The starting design was a nanobody (VHH) seated against a mostly helical face of its target, an Hpt domain-containing protein from an unclassified Sphingomonas.

Starting design: EVQLVESGGGLVQPGGSLRLSCAASGYTLSTSPNGWYRQAPGKGREFVAAIYPDGDTIYADSVKGRFTISRDNSKNTVYLQMNSLRAEDTAVYYCAAANKKYPGSSYWGQGTQVTVSS

Target: MEDDFTRMLADRFRTRAASDYSGLLDALQANDLERVFALSHALSGTAGTLGFPEISKHAENLERAVDAGQTDVWQVAYPLVEALRALSCGTDGS

Structure prediction before any mutation:
């Protein structure tokens, strides 16, 4: 059950999905692993709290891969990239 | 046990400033969105401002340019800097944090009174 505060925050999260998608892609293309870690960490917490459990799980997986010292993270990043792209297209996949 | 404790409210003249604080215990504020609501006498609860873990912020139109939300992760505290206060800002201000355990619900504080007297 979603209260008014959480609903408003989830709506904002949906609205910014295109920006999050672009920011993550930019970081991955630049091989900026510090930024990939920061983005995935923030997304994991935010998405899980706001009712986007798949995005949260994908972000957690990417965060863990970077934290473990992986330098080629695209395979782990793809599910998160695709989930953000899908959300940015305005379709509620819940 | 999660507790959100607001402070910093009080009586201020129009045009004045106040800084509200919300200290959290039993919950790490930086891991979820949190923010402020207010309720004036005889009115429903009104959104004021929120901050996301990545620092993204949202403001109600009525407070944009006058209020600033911020967070100090080392103190596990979220702040609301209120400048250029007006009589219509008079309300009880509530801290809220999105509930990580039960997505879709929130923790709320007890509130702090802000009175802007003209």

All structures and binding outcomes here were computed, and none was measured. Residues are numbered sequentially along each chain, not by an antibody scheme.

The binder's Y37, A50 and A96 gathered around target F5, and its F47 lay against target M8. In CDR1, S32 and P33 met target T49. In CDR2, Y52 rested among target L9, R12 and T46, while D54 formed a salt bridge with target R16, and D56 with target R12 and R16. In CDR3, S105 and S106 hydrogen-bonded to target T6. This design served as the first lead.

Variant 1 combined P to H at position 33 in CDR1 with D to S at position 56 in CDR2, and was expected to hurt binding. The proline had nestled against target L9, T49 and L50, and the aspartate had paired with target R12 and R16. Histidine is larger and more polar than proline, and serine is uncharged, so either could have been responsible. No reliable pose emerged to show new contacts.

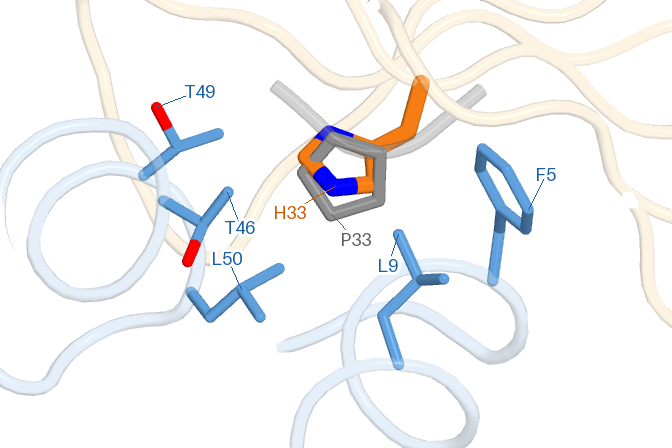
P to H at position 33, with the old side chain gray, the new one orange, and target residues including L9, T49 and L50 blue. In every panel, a dashed line is a polar contact in that particular model; the discussion ignores those that don't recur across predictions.

Variant 2, P to M at position 53 in CDR2 and S to I at position 106 in CDR3, was also expected to hurt. Binder P53 had leaned on target T46, and the binder's S106 had hydrogen-bonded to target T6. The new placement was uncertain, but methionine may have loosened the loop, and isoleucine had no hydroxyl to offer.

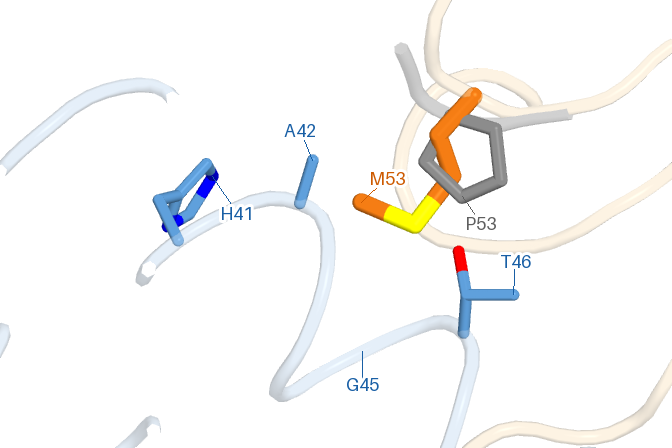
P to M at position 53, beside target H41, A42, G45 and T46.

In variant 3, the CDR2 mutations D to Y at position 56 and T to I at position 57 were together expected to hurt. Binder T57 had only grazed target R12, whereas its neighbor had formed salt bridges with target R12 and R16. Lost charge seemed the likelier cause, though the complex could not be modelled with confidence.

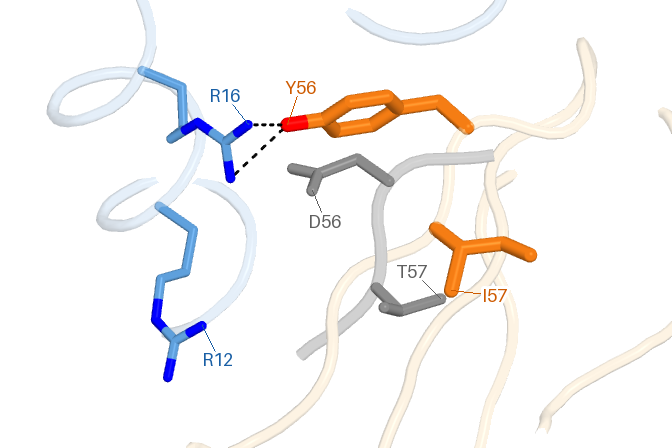
D to Y at position 56 and T to I at position 57, with target R12 and R16.

Variant 4 carried T to V at position 31 in CDR1 and S to W at position 105 in CDR3, a pairing expected to hurt. The threonine had lightly touched target G45, T46 and T49. The serine had bonded to target T6 through its backbone, which tryptophan could in principle also do. With no dependable new pose, the contacts did not explain the result.

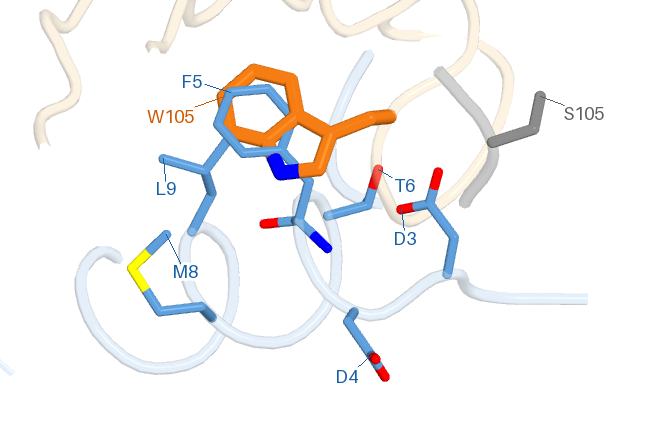
S to W at position 105, laid onto the earlier design's pose near target D3, F5 and T6.

Y to D at position 52 in CDR2 and S to G at position 106 made variant 5, which was expected to hurt badly. The tyrosine had lain against target L9, R12 and T46 and hydrogen-bonded to the L9 backbone. A short, charged aspartate probably could not cover that surface, and glycine removed the hydroxyl near target T6. The new contacts remained unresolved.

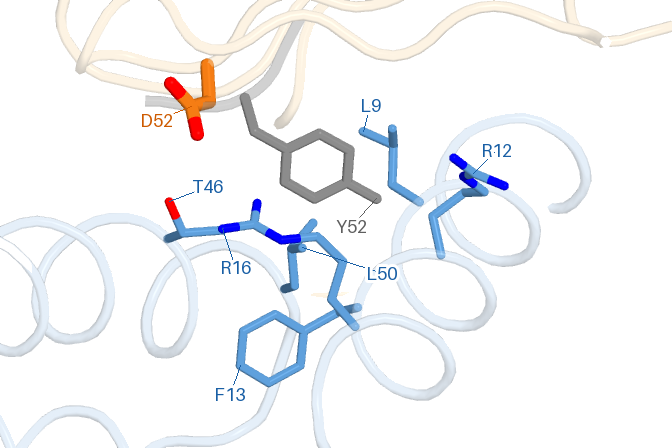
Y to D at position 52, among target L9, R12, F13 and T46.

Variant 6 joined Y to K at position 52 with P to K at position 103 in CDR3, and was expected to hurt. The proline had merely brushed target G48, T49 and G51. No pose was trustworthy, but replacing the binder's aromatic ring with a positive charge beside target R12 plausibly cost packing and added repulsion.

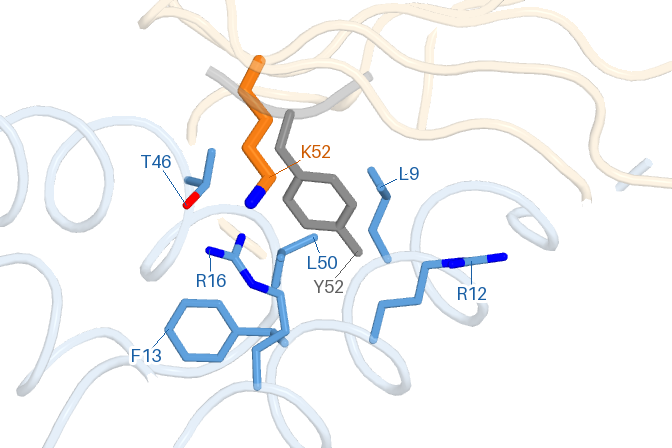
Y to K at position 52, with target L9, R12, R16 and T46.

For variant 7, D to R at position 56 and S to R at position 106 were expected to hurt severely. The first reversed the charge that had attracted target R12 and R16, and the second put a long side chain where serine had bonded to target T6. Repulsion between arginines was a reasonable inference, although the binder could not be placed reliably.

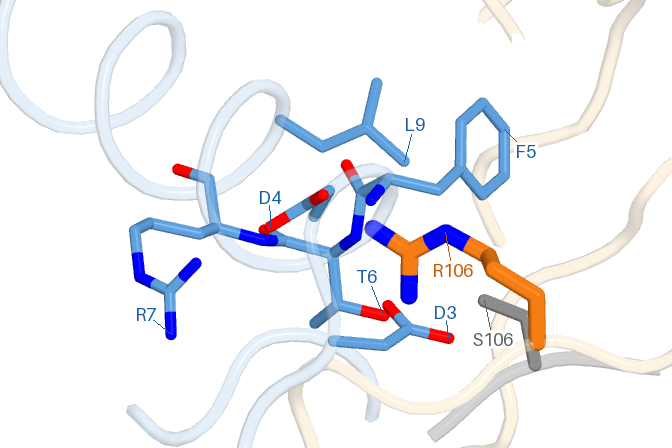
S to R at position 106, overlaid on the earlier design's pose beside target D3, D4, T6 and R7.

Variant 8, Y to W at position 52 with N to S at position 99 in CDR3, was expected to make little difference. Tryptophan gave up the contacts with target L9, including the hydrogen bond, but kept target R12 and T46 and reached F13, R16 and L50. Binder position 99 only skimmed target T49 before and after. Elsewhere, binder G104 gained a backbone hydrogen bond with target T49, binder W108 met target F5, and binder P33 replaced P53 against target T46. Broader packing may have offset the losses. The starting design remained the current lead.

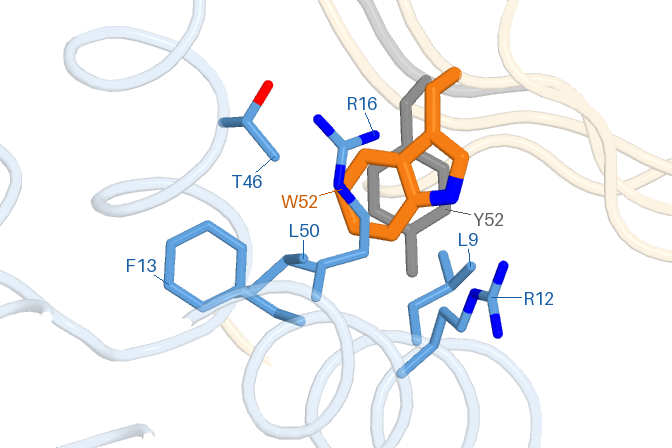
Y to W at position 52, amid target R12, F13, R16, T46 and L50.

Variant 9 brought D to P at position 56 and G to V at position 104 in CDR3, and was expected to hurt. Proline could not replace the salt bridges to target R12 and R16, which may have been reason enough. The glycine had sat loosely by target E2, D3, T6 and T49, and an uncertain pose left the valine's role unknown.

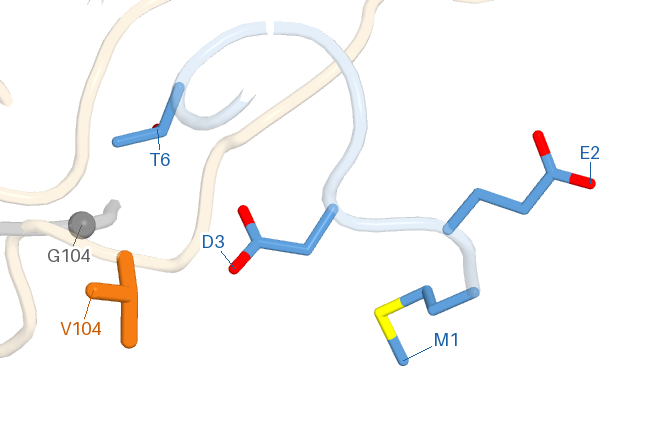
G to V at position 104, near target M1, E2, D3 and T6.

In variant 10, G to K at position 35 in CDR1 and S to Y at position 105 were expected to hurt greatly. The glycine had lain just within reach of target F5, so a long, charged lysine may have crowded that hydrophobic site. Whether the backbone bond from binder position 105 to target T6 survived was unclear, as no firm placement emerged.

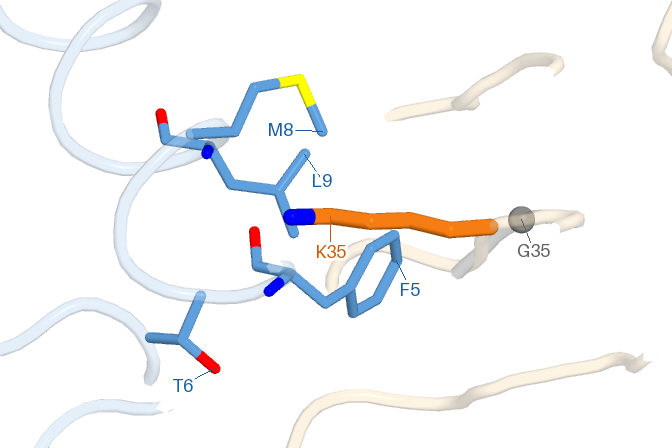
G to K at position 35, laid onto the earlier design's pose with target F5, M8 and L9.

Variant 11 paired T to S at position 31 with G to P at position 104, and was expected to hurt. The old residues had made only glancing contacts, both including target T49, and the new ones could not be located confidently. Proline restricts the backbone and lacks an amide hydrogen, so it may have disturbed how CDR3 approached the target.

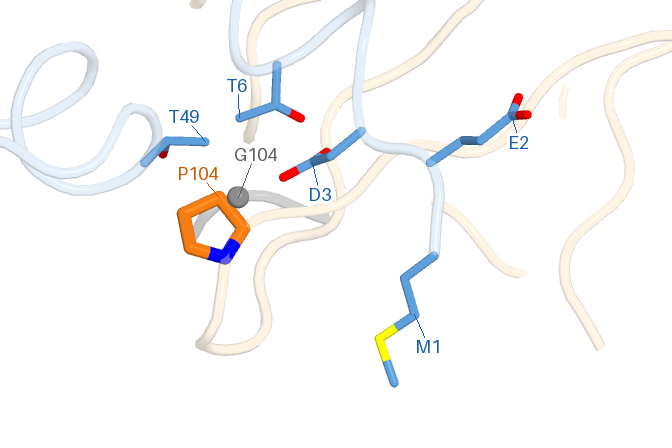
G to P at position 104, beside target E2, D3, T6 and T49.

With Y to F at position 52 and S to R at position 106, variant 12 was expected to hurt. Phenylalanine kept the ring but lacked the hydroxyl for bonding to target L9. Tryptophan had lost that bond without evident cost, so replacing the serine next to target T6 may have mattered too. The pose was too uncertain to separate them.

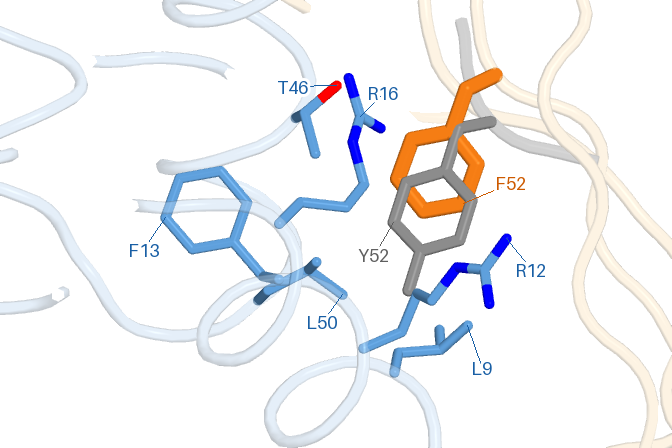
Y to F at position 52, with target L9, R12 and T46.

Variant 13 repeated Y to F at position 52, now with A to P at position 97 in CDR3, and was expected to hurt sharply. The alanine had scarcely touched target F5. No credible pose resulted, but the steeper decline than in variant 12 suggested that proline distorted the strand leading into CDR3.

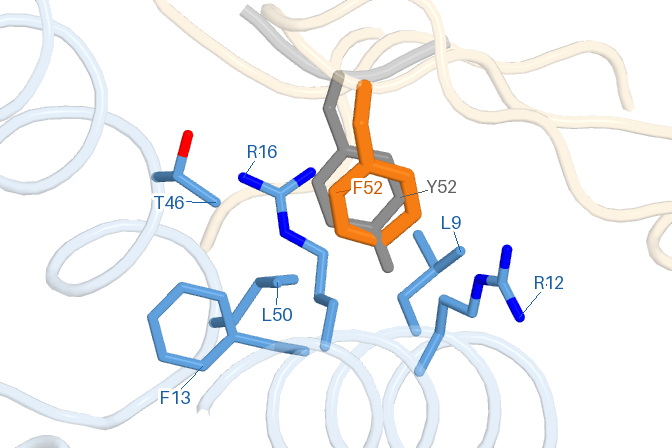
Y to F at position 52, shown among target L9, F13, R16 and L50.

In variant 14, G to Q at position 104 and S to L at position 105 were expected to hurt. This stretch of CDR3 had approached target E2, D3 and T49 and bonded through its backbone to target T6. Its new arrangement was unresolved, and the old contacts offered no clear cause.

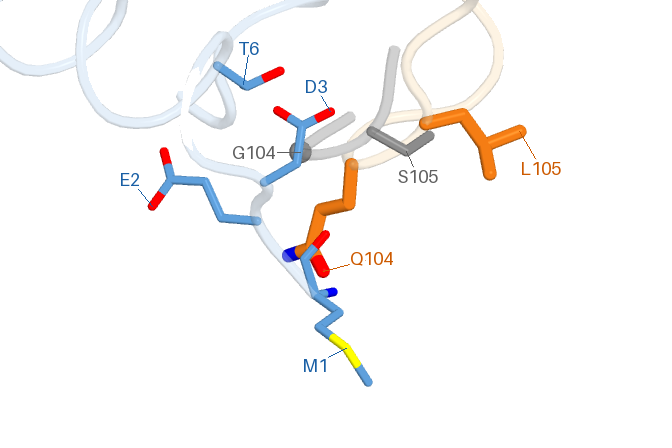
G to Q at position 104 and S to L at position 105, overlaid on the earlier design's pose near target E2, D3 and T6.

Variant 15 combined S to Y at position 32 in CDR1 with G to R at position 104, and was expected to help greatly. Tyrosine kept the serine's contact with target T49 and extended over target G45, where the absent side chain leaves room for a ring. The arginine lay against target G51, and its backbone hydrogen-bonded to target T6 and the backbone of target T49, replacing the glycine's faint contacts. Its charge may also have suited the target's acidic N-terminus.

Elsewhere, binder Y37 gained contact with target D4 and binder F47 with target F5. Binder P33 traded target L50 for T46, which binder P53 released. Closer seating of CDR1 and CDR3 plausibly explained the gain, though neither mutation was isolated. Both were carried forward in what became the current lead.

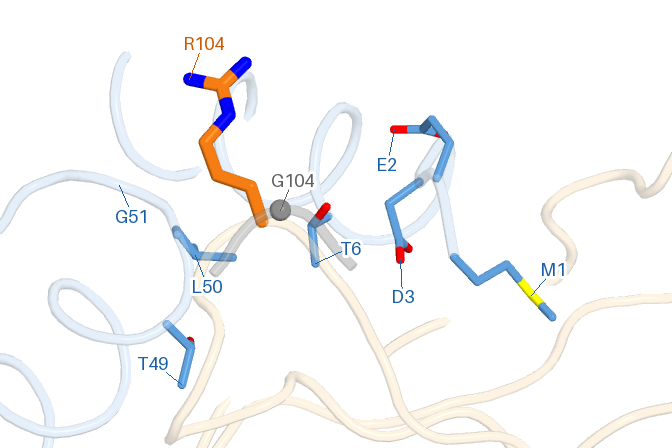
G to R at position 104, with target E2, D3, T6, T49 and G51.

Built on that lead, variant 16 added A to T at position 50 in CDR2 and A to S at position 97, and was expected to hurt badly. Binder A50 had fitted against target F5 and L9, while binder A97 had grazed target F5. Larger, more polar side chains may have suited this hydrophobic patch poorly, but there was no reliable pose to check.

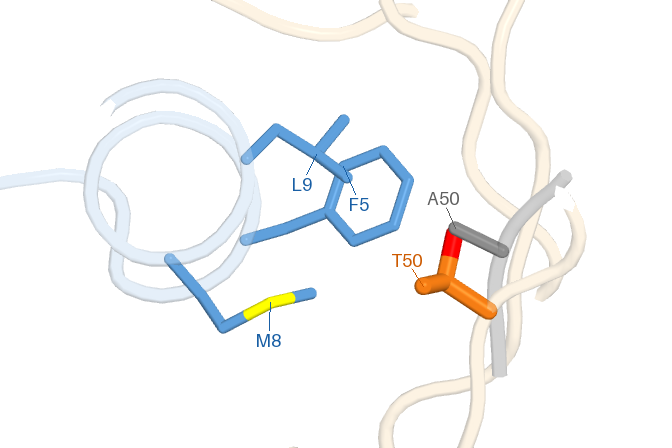
A to T at position 50, beside target F5, M8 and L9.

In variant 17, the CDR1 mutations T to F at position 31 and N to S at position 34 were expected to help. Threonine had only brushed target H41, G45 and T46, whereas phenylalanine settled against H41. Binder position 34 stayed in marginal contact with target F5. Packing between the rings was the more visible explanation, although the serine could have contributed. This variant became the current lead, with both mutations retained.

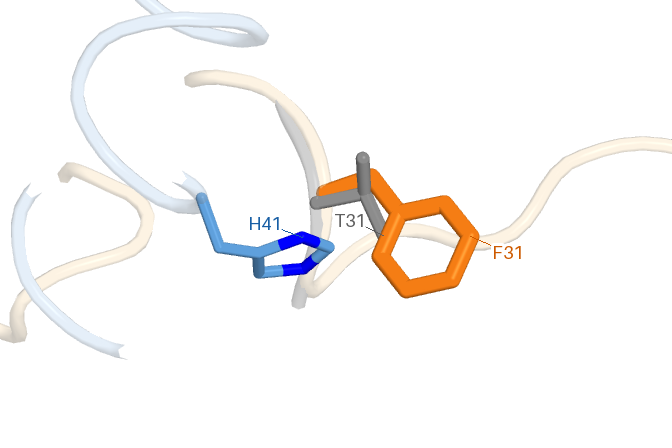
T to F at position 31, next to target H41.

Variant 18 introduced D to N at position 56 and I to T at position 58, both in CDR2, and was expected to hurt severely. Asparagine still touched target R16, but the salt bridges to target R12 and R16 disappeared. Threonine kept contact with target R12 and added a hydrogen bond to it, while losing the isoleucine's contact with target L9. Binder Y37 and Y52 also lost hydrogen bonds to the backbones of target F5 and L9, respectively, and binder F47 came away from target F5. Neutral polar groups apparently could not replace charge pairing and hydrophobic packing, and the current lead stood.

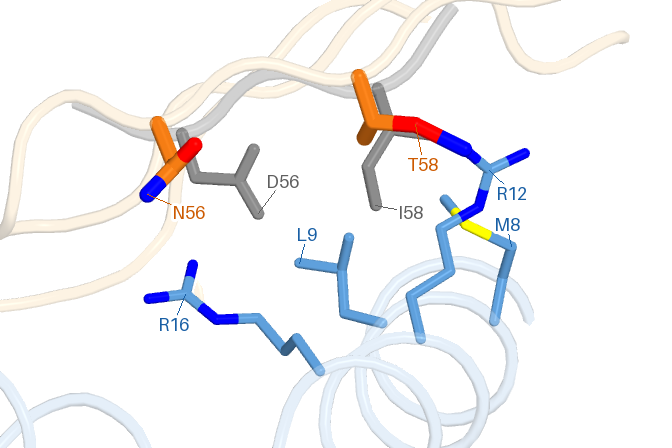
I to T at position 58 and D to N at position 56, with target M8, L9, R12 and R16.

Variant 19, F to T at position 31 with D to G at position 56, was expected to hurt greatly. The restored threonine lost the packing against target H41 and only skimmed target G45. Glycine made no lasting contact where aspartate had paired with target R12 and R16. Binder Y52 gained a hydrogen bond to the backbone of target F13, while binder P53 left target A42. Losing the ring and losing the charge may both have contributed.

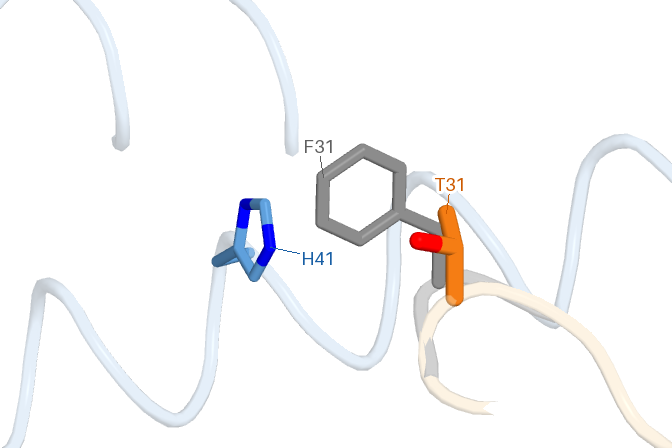
F to T at position 31, beside target H41.

The best design overall was variant 17, predicted to bind far better than the start. It carried T to F at position 31, S to Y at position 32, N to S at position 34 and G to R at position 104, and its interface was modelled with confidence.

Final design: EVQLVESGGGLVQPGGSLRLSCAASGYTLSFYPSGWYRQAPGKGREFVAAIYPDGDTIYADSVKGRFTISRDNSKNTVYLQMNSLRAEDTAVYYCAAANKKYPRSSYWGQGTQVTVSS

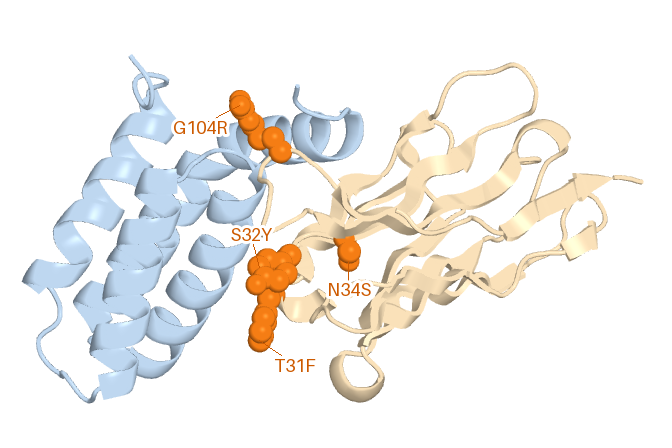
The whole final complex, with the target pale blue, the binder pale orange, and side chains that differ from the start as orange spheres.

Against this target, the predictions favored aromatic binder residues at positions 31 and 32, covering target H41, G45 and T49, beside a proline at 33 against target L9 and T46. They favored a large aromatic at binder position 52, either tyrosine or apparently tryptophan, and a hydrophobic side chain at 58. Target F5, M8 and L9 were best accommodated by the binder's framework rings Y37 and F47 together with small residues at 35, 50, 96 and 97. In CDR3, the favored R104 lay against target E2 and G51 and bonded through its backbone to target D3, T6 and T49, while binder S106 bonded to target D3.

The most consistent preference was for aspartate at binder position 56, facing target R12 and R16, since every variant that replaced it was expected to hurt. The predictions also argued against charged residues at binder positions 35 and 52, proline at 97 or 104, bulky replacements at 105 or 106, and added polarity near target F5. Because mutations always came in pairs, each of these single-position preferences remained an inference.